User: The target is a nucleotidyltransferase domain-containing protein from Chloroflexota.

Target sequence: MKAMALPRQTRARPRGFPPVAKTLPPAIERLVSELKPEKIILFGSYAYGEPTPDSDVDLLIVMRTRAKAIERYVAVSNILYPRDFPVDIIVKTPKEIKDAARKKSNFFLREIMAKGKVLYERPR

Starting minibinder: MITDEFLQLAASKLDYIPEVFPRFVYGVEKGEKEEEKEAFKELVKYVKAFLRFLEEKKEELENE

Computed backbone of the complex, before any changes:
Amino acid sequence: MKAMALPRQTRARPRGFPPVAKTLPPAIERLVSELKPEKIILFGSYAYGEPTPDSDVDLLIVMRTRAKAIERYVAVSNILYPRDFPVDIIVKTPKEIKDAARKKSNFFLREIMAKGKVLYERPR
Amino acid sequence: MITDEFLQLAASKLDYIPEVFPRFVYGVEKGEKEEEKEAFKELVKYVKAFLRFLEEKKEELENE
Repeated sequence: MKAMALPRQTRARPRGFPPVAKTLPPAIERLVSELKPEKIILFGSYAYGEPTPDSDVDLLIVMRTRAKAIERYVAVSNILYPRDFPVDIIVKTPKEIKDAARKKSNFFLREIMAKGKVLYERPR
Repeated sequence: MITDEFLQLAASKLDYIPEVFPRFVYGVEKGEKEEEKEAFKELVKYVKAFLRFLEEKKEELENE
């Protein structure tokens, strides 16, 4: 198993939970095993900001799927249940990522891709 | 505009309420007063956070 390089911000602990650095790697391993994603990207305060005790862990899962947005959310949420950290879940396809970049649209997604920390990337 | 990201973020925040509510019920049913009080405070906190999230979106939609 490859050691996961985490931002220092993940040493912080959400209110009522252990430090994110302790709980996030096993959660990523479950996501990888169950979903076979292309990438998992940490964004928001735990990646490049200053988390508070009430901050959510923000995850972007990039995976190939024909499912609609809520079905994607449910699949990820079920794998992470019960939650070991407060989490915001965004699921996009590689095509949706590429289209946002090409069209210079969806500033939210493009900021994640520019500033986020890649926690997992599928080997080529 | 309601995007896929908004739906996923809303669901992410909404799902905390059913995670906490059973702890409150447990505290009430078992007479565990400290758990009852703590779970209720958490419930109020997450309901308020979700309401703020929705209010921010409502403001955005009204300005479109």

Reply: All structures here are modelled, and every statement about binding rests on calculation rather than experiment.

User: What does A11->M/S12->R/K13->Y do in the binder's first helix?

Reply: It is predicted to destabilize the complex severely. In the starting design, A11 lies against the target's Y73, S12 hydrogen bonds to the target's R83 and I89, and K13 forms salt bridges with its D56 and D88. The variant cannot be placed reliably. Crowding and the loss of a positive charge are plausible causes, but the mutations cannot be judged separately. The start remains the working design.

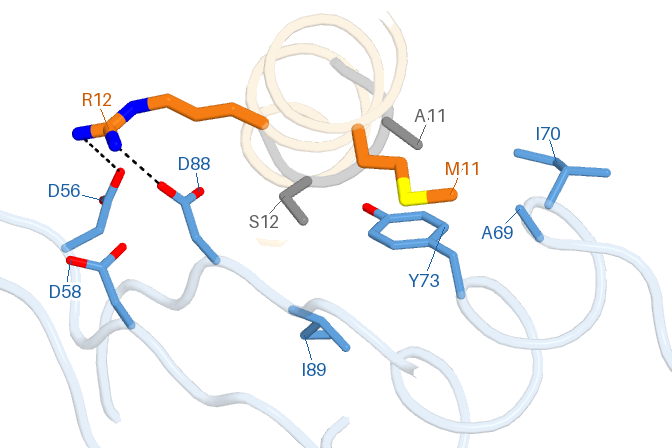
A11->M and S12->R near target Y73, D88 and I89, with old side chains gray, new ones orange and target residues blue. Throughout, dashed lines are the polar contacts of just the one model drawn; some don't hold up in repeat predictions, and the text doesn't count them.

User: And E19->A, further along that helix?

Reply: This is expected to reduce affinity, so E19 stays. The glutamate rests against Y81 in a target loop, which alanine may be too short to reach. The variant's position on the target is uncertain, leaving that explanation tentative.

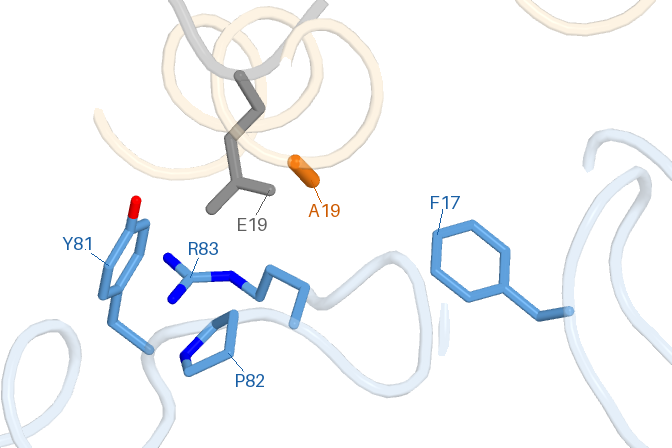
E19->A beside target Y81, P82 and R83.

User: How does Y16->Q fare?

Reply: It brings a large predicted gain and becomes the working design. The tyrosine packs against the target's R83 and P86, whereas glutamine keeps the P86 contact and hydrogen bonds to R83. The binder's E19 also gains contacts with target P82 and R83, including a backbone hydrogen bond. The benefit may come from this whole stretch of helix settling against the loop.

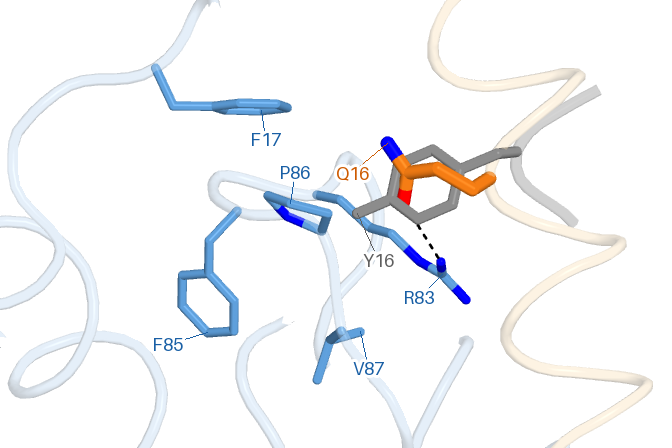
Y16->Q with target R83, F85 and P86.

User: What about P22->E, also in the first helix?

Reply: The mutation is predicted to stabilize the complex and is carried forward. Proline makes no lasting contact with the target, while glutamate hydrogen bonds to the target's Y81. Replacing proline also restores a backbone amide hydrogen, which may help the helix.

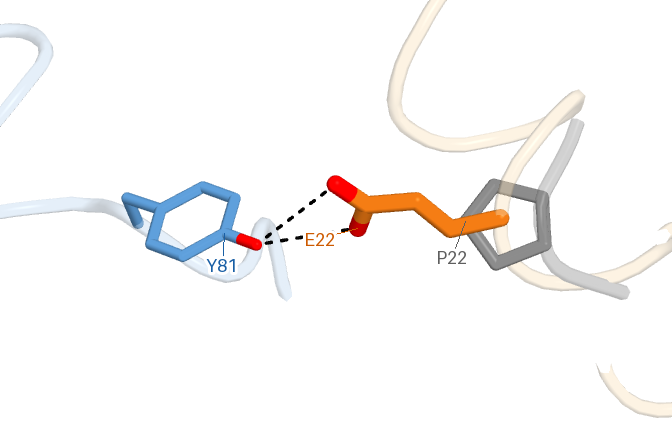
P22->E next to target Y81.

User: What happens with D15->Y?

Reply: Expected affinity falls sharply, and D15 is retained. Aspartate both touches and hydrogen bonds to the target's Y73, but tyrosine keeps only the packing. The binder's S12 also loses its backbone hydrogen bond to target R83, although E19 gains a salt bridge there. The site seems to suit a compact hydrogen bond acceptor better than a large ring.

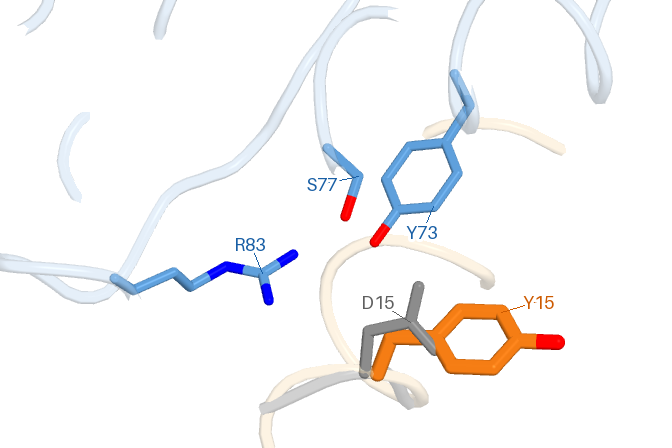
D15->Y among target Y73, S77 and R83.

User: How about Q8->W/A11->M/E22->K?

Reply: That is a large predicted loss, leaving the working design unchanged. Q8 hydrogen bonds to the backbone of target A69 and V91 and packs against I90, an arrangement tryptophan is unlikely to reproduce. Methionine adds bulk beside target Y73, and lysine removes the acceptor for target Y81. No dependable binding geometry emerges to show which matters most.

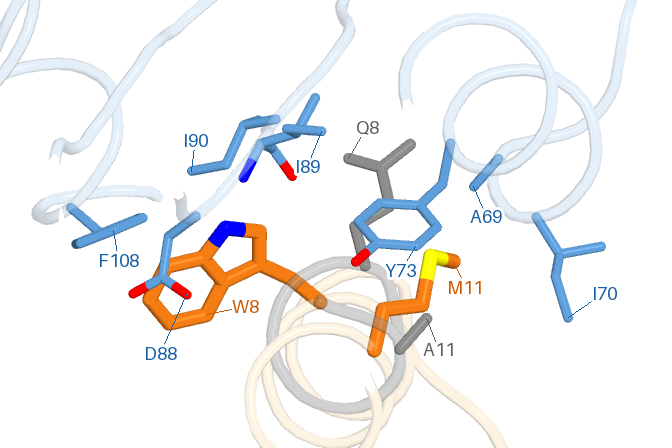
Q8->W and A11->M near target A69, Y73 and I90.

User: What is the effect of L7->F/E22->Q?

Reply: The pair is predicted to destabilize the complex strongly and is dropped. Leucine sits against I70 on a target helix, which the larger phenylalanine only grazes. Glutamine at 22 does not maintain the hydrogen bond to target Y81, perhaps because a neutral amide is a weaker acceptor than a carboxylate. Either change could account for the loss.

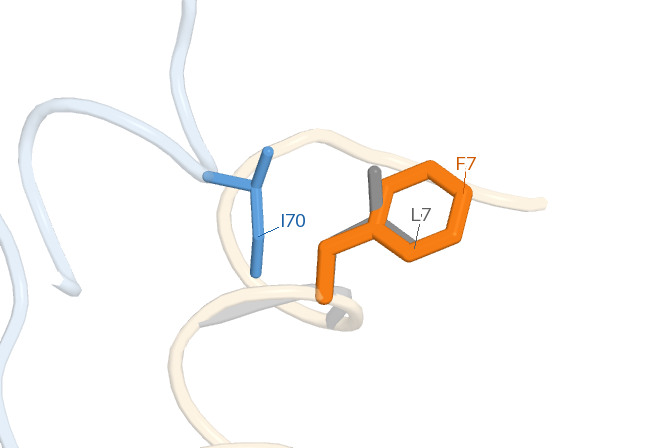
L7->F beside target I70.

User: And K30->N?

Reply: Predicted affinity is essentially unchanged. Neither lysine nor asparagine keeps contact with the target from this part of the first helix, which probably explains the indifference. The working design keeps K30.

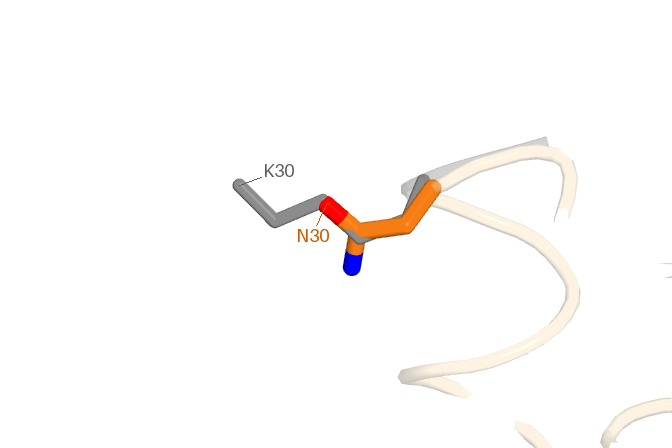
K30->N, with no target residue near enough to draw.

User: What does the round with Q16->W/P18->N give?

Reply: A predicted gain, and both mutations join the working design. Tryptophan gives up glutamine's hydrogen bond but spreads across the target's F17 and its loop from R83 to P86. The binder's D15 gains a hydrogen bond to target S77 and a salt bridge to R83, while E19 loses some of its hold on the loop. Position 18 stays clear of the target throughout. Broader packing is an appealing explanation, but removing proline could also help by changing the helix.

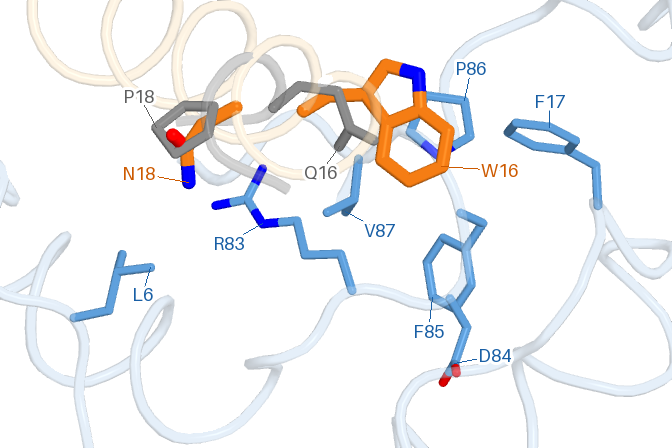
Q16->W and P18->N with target F17, R83, F85 and P86.

User: What comes of E5->S/K13->Q/R23->S?

Reply: Affinity is expected to drop steeply, so none is kept. E5 pairs with the target's K92, hydrogen bonds to N106 and lies against I90 and F108. K13 pairs with target D56 and D88, and R23 touches target F17 and bonds to the backbone of G16 and R83. The variant has no trustworthy placement, plausibly because neutral replacements weaken several separate anchors together.

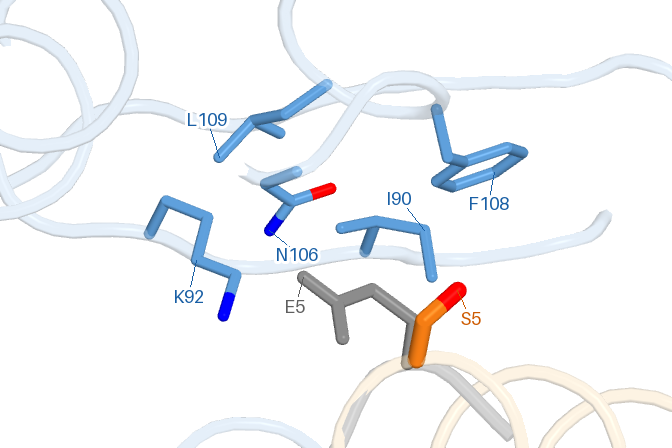
E5->S, overlaid on the earlier design's pose, near target I90, K92, N106 and F108.

User: And D4->N/W16->L/Y46->S, which spans both binder helices?

Reply: This set is predicted to destabilize the complex greatly and is discarded. D4 touches the target's A69, W16 covers the patch around F17 and P86, and Y46 on the second helix meets target P86 and bonds to the D54 backbone. Smaller residues at 16 and 46 may leave P86 poorly covered, though the variant's binding mode is too uncertain to tell.

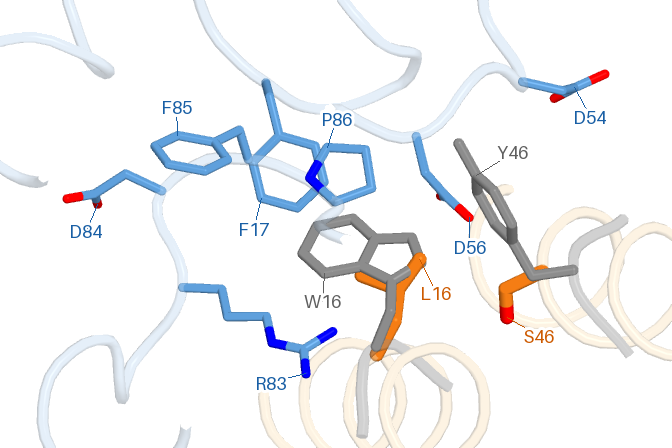
W16->L and Y46->S around target F17, D54 and P86.

User: How does E5->Q/L9->M compare?

Reply: It shows a large predicted loss against the working design, which stands. Glutamine keeps the hydrogen bond to target N106 but loses the K92 salt bridge and the packing on I90 and F108. Methionine touches target D88 and I90 just as leucine does. The binder's L7 also leaves target I70, and S12 trades its D88 and I89 contacts for others, suggesting a shifted helix. The missing charge is a likely contributor, but it is not tested alone.

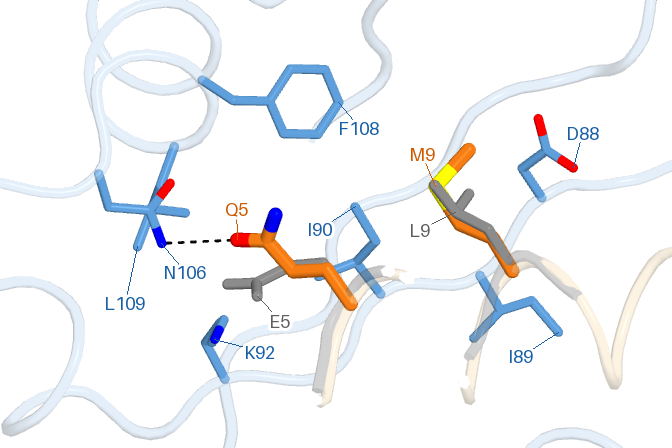
E5->Q and L9->M near target D88, I90, K92 and F108.

User: What about V20->Q/E35->G/Y46->R?

Reply: Together they are expected to enhance affinity, and all are adopted. Arginine preserves tyrosine's contacts with target D54 and P86 and adds a salt bridge to D56, which suits this acidic loop. V20's faint contact with target F17 disappears, as does E35's bond to the target's G16 backbone. The binder's E19 regains contacts with the Y81 loop and pairs with target R83, while S12, D15 and W16 each give up some contact there. Arginine looks the likeliest contributor, although the credit cannot be separated.

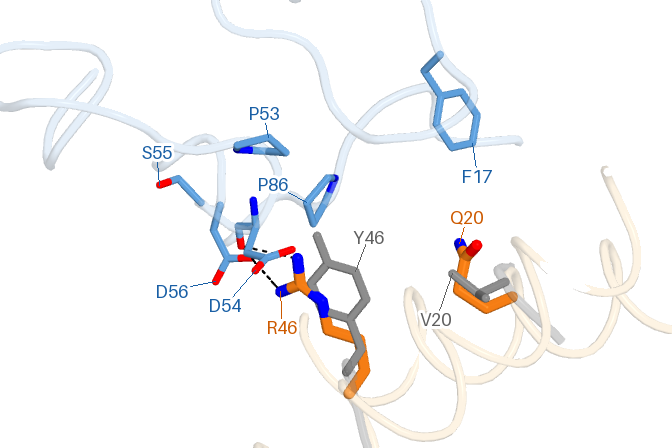
Y46->R and V20->Q with target F17, D54, D56 and P86.

User: What follows from S12->D/R46->Q?

Reply: A large predicted loss, so S12 and R46 remain. Serine fits against the target's D88 and hydrogen bonds to the I89 backbone. Aspartate would put a negative charge beside D88, while glutamine at 46 cannot form a salt bridge with target D56. Both changes plausibly suit this acidic surface less well, but the model finds no convincing arrangement for the variant.

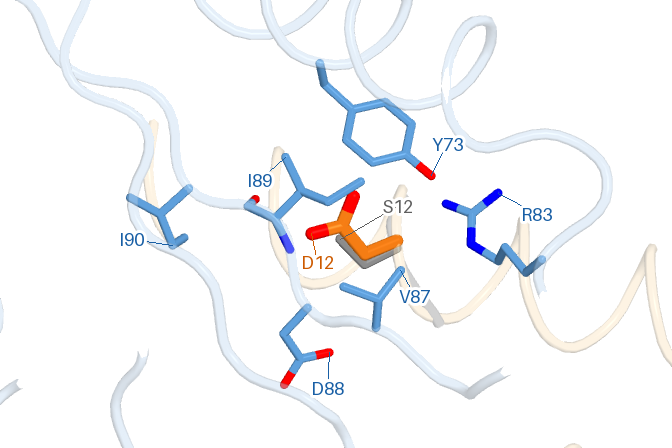
S12->D, overlaid on the earlier design's pose, beside target V87, D88 and I89.

User: Does Y26->E in the first helix change anything?

Reply: The predicted stability of the complex is about the same, and Y26 stays. Neither side chain engages the target persistently. The salt bridge from the binder's D15 to target R83 disappears at no evident cost, suggesting that it is dispensable.

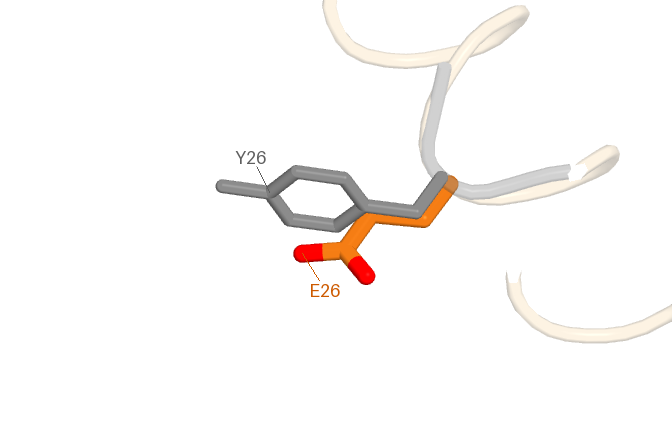
Y26->E, with no target residue close enough to show.

User: And E38->A in the second helix?

Reply: There is no appreciable change in expected affinity, and the mutation is not adopted. Glutamate touches the target's R15 and hydrogen bonds to its G16 backbone, while alanine does neither. The binder's D15 again loses its salt bridge. These contacts apparently add little.

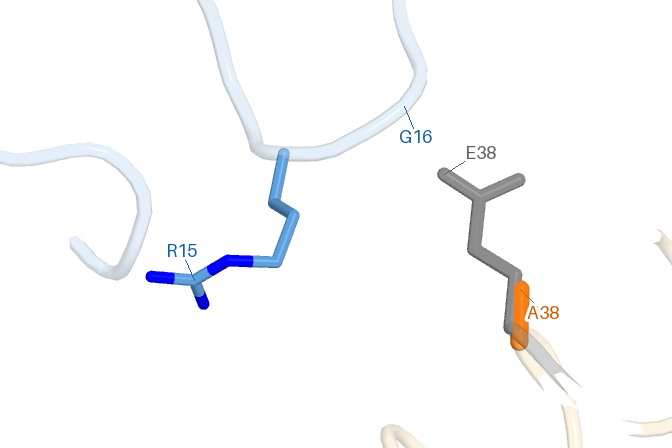
E38->A near target R15 and G16.

User: What does W16->Y do?

Reply: It is predicted to be roughly neutral, so the working design keeps W16. Tyrosine still packs against target F17, R83 and P86, though not F85. The D15 salt bridge and some packing by the binder's R23 and R46 also go. This is the starting residue, whose replacement by glutamine brings a large predicted gain in the earlier round, so its value seems to depend on the surrounding sequence.

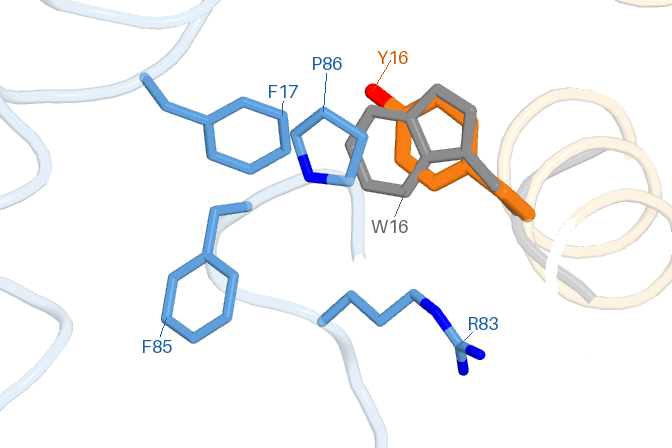
W16->Y against target F17, R83, F85 and P86.

User: And K45->F, on the second helix?

Reply: Predicted affinity holds about level, and K45 stays. Lysine forms a salt bridge with the target's D54 but also sits near the positive R15. Phenylalanine simply rests against D54, so losing an attraction and a repulsion may roughly cancel out.

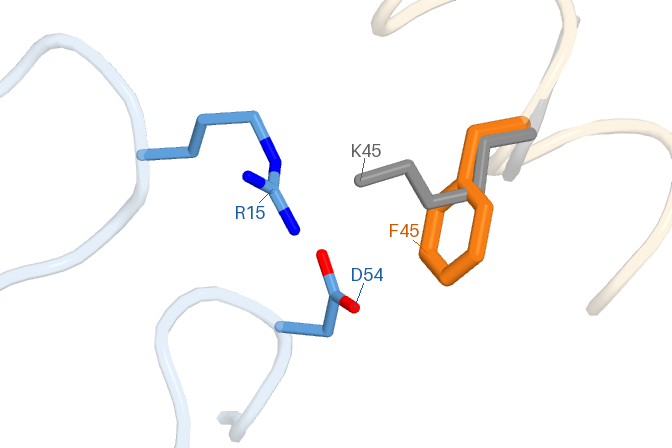
K45->F with target R15 and D54.

User: Which design comes out best overall?

Reply: The working design formed by V20->Q/E35->G/Y46->R. Relative to the start, it carries Y16->W/P18->N/V20->Q/P22->E/E35->G/Y46->R, with a large predicted gain and a confidently modelled interface.

Final sequence: MITDEFLQLAASKLDWINEQFERFVYGVEKGEKEGEKEAFKELVKRVKAFLRFLEEKKEELENE

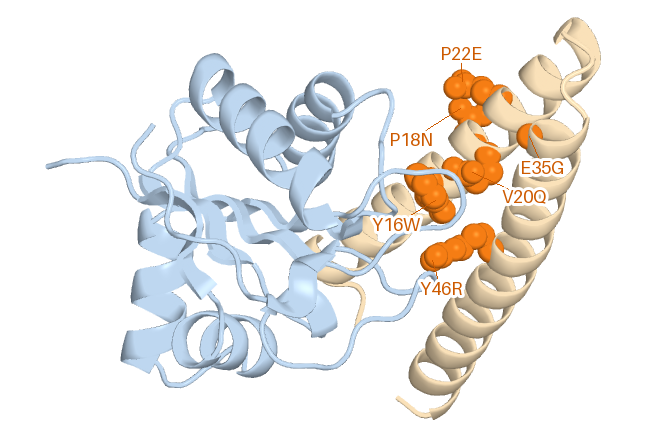
The whole final complex, with the target pale blue, the binder pale orange and side chains that differ from the start as orange spheres.

User: What does this target want from a binder?

Reply: The predictions favor a first helix that runs along the target's strand from D88 to K92 and on to the loop around R83. They favor glutamate at binder position 5 for target K92, glutamine at 8 for backbone hydrogen bonds, leucines at 7 and 9 for target I70 and I90, and small residues at 11 and 12. Positive side chains at 13 and 46 complement target D56, with K13 also reaching D88. These preferences are inferred from combined mutations.

Single mutations support acidic residues at binder positions 15, 19 and 22, facing target Y73, R83 and Y81. Position 16 covers target P86, with tryptophan and tyrosine about equal in the final setting. Positions 26, 30, 38 and 45 tolerate the replacements tried.

The predictions argue against a large ring at 15 or alanine at 19. More tentatively, they disfavor added bulk at 7, 8, 11 and 12, a negative charge beside target D88, and neutralizing the binder's charges at 5, 13, 22 and 46.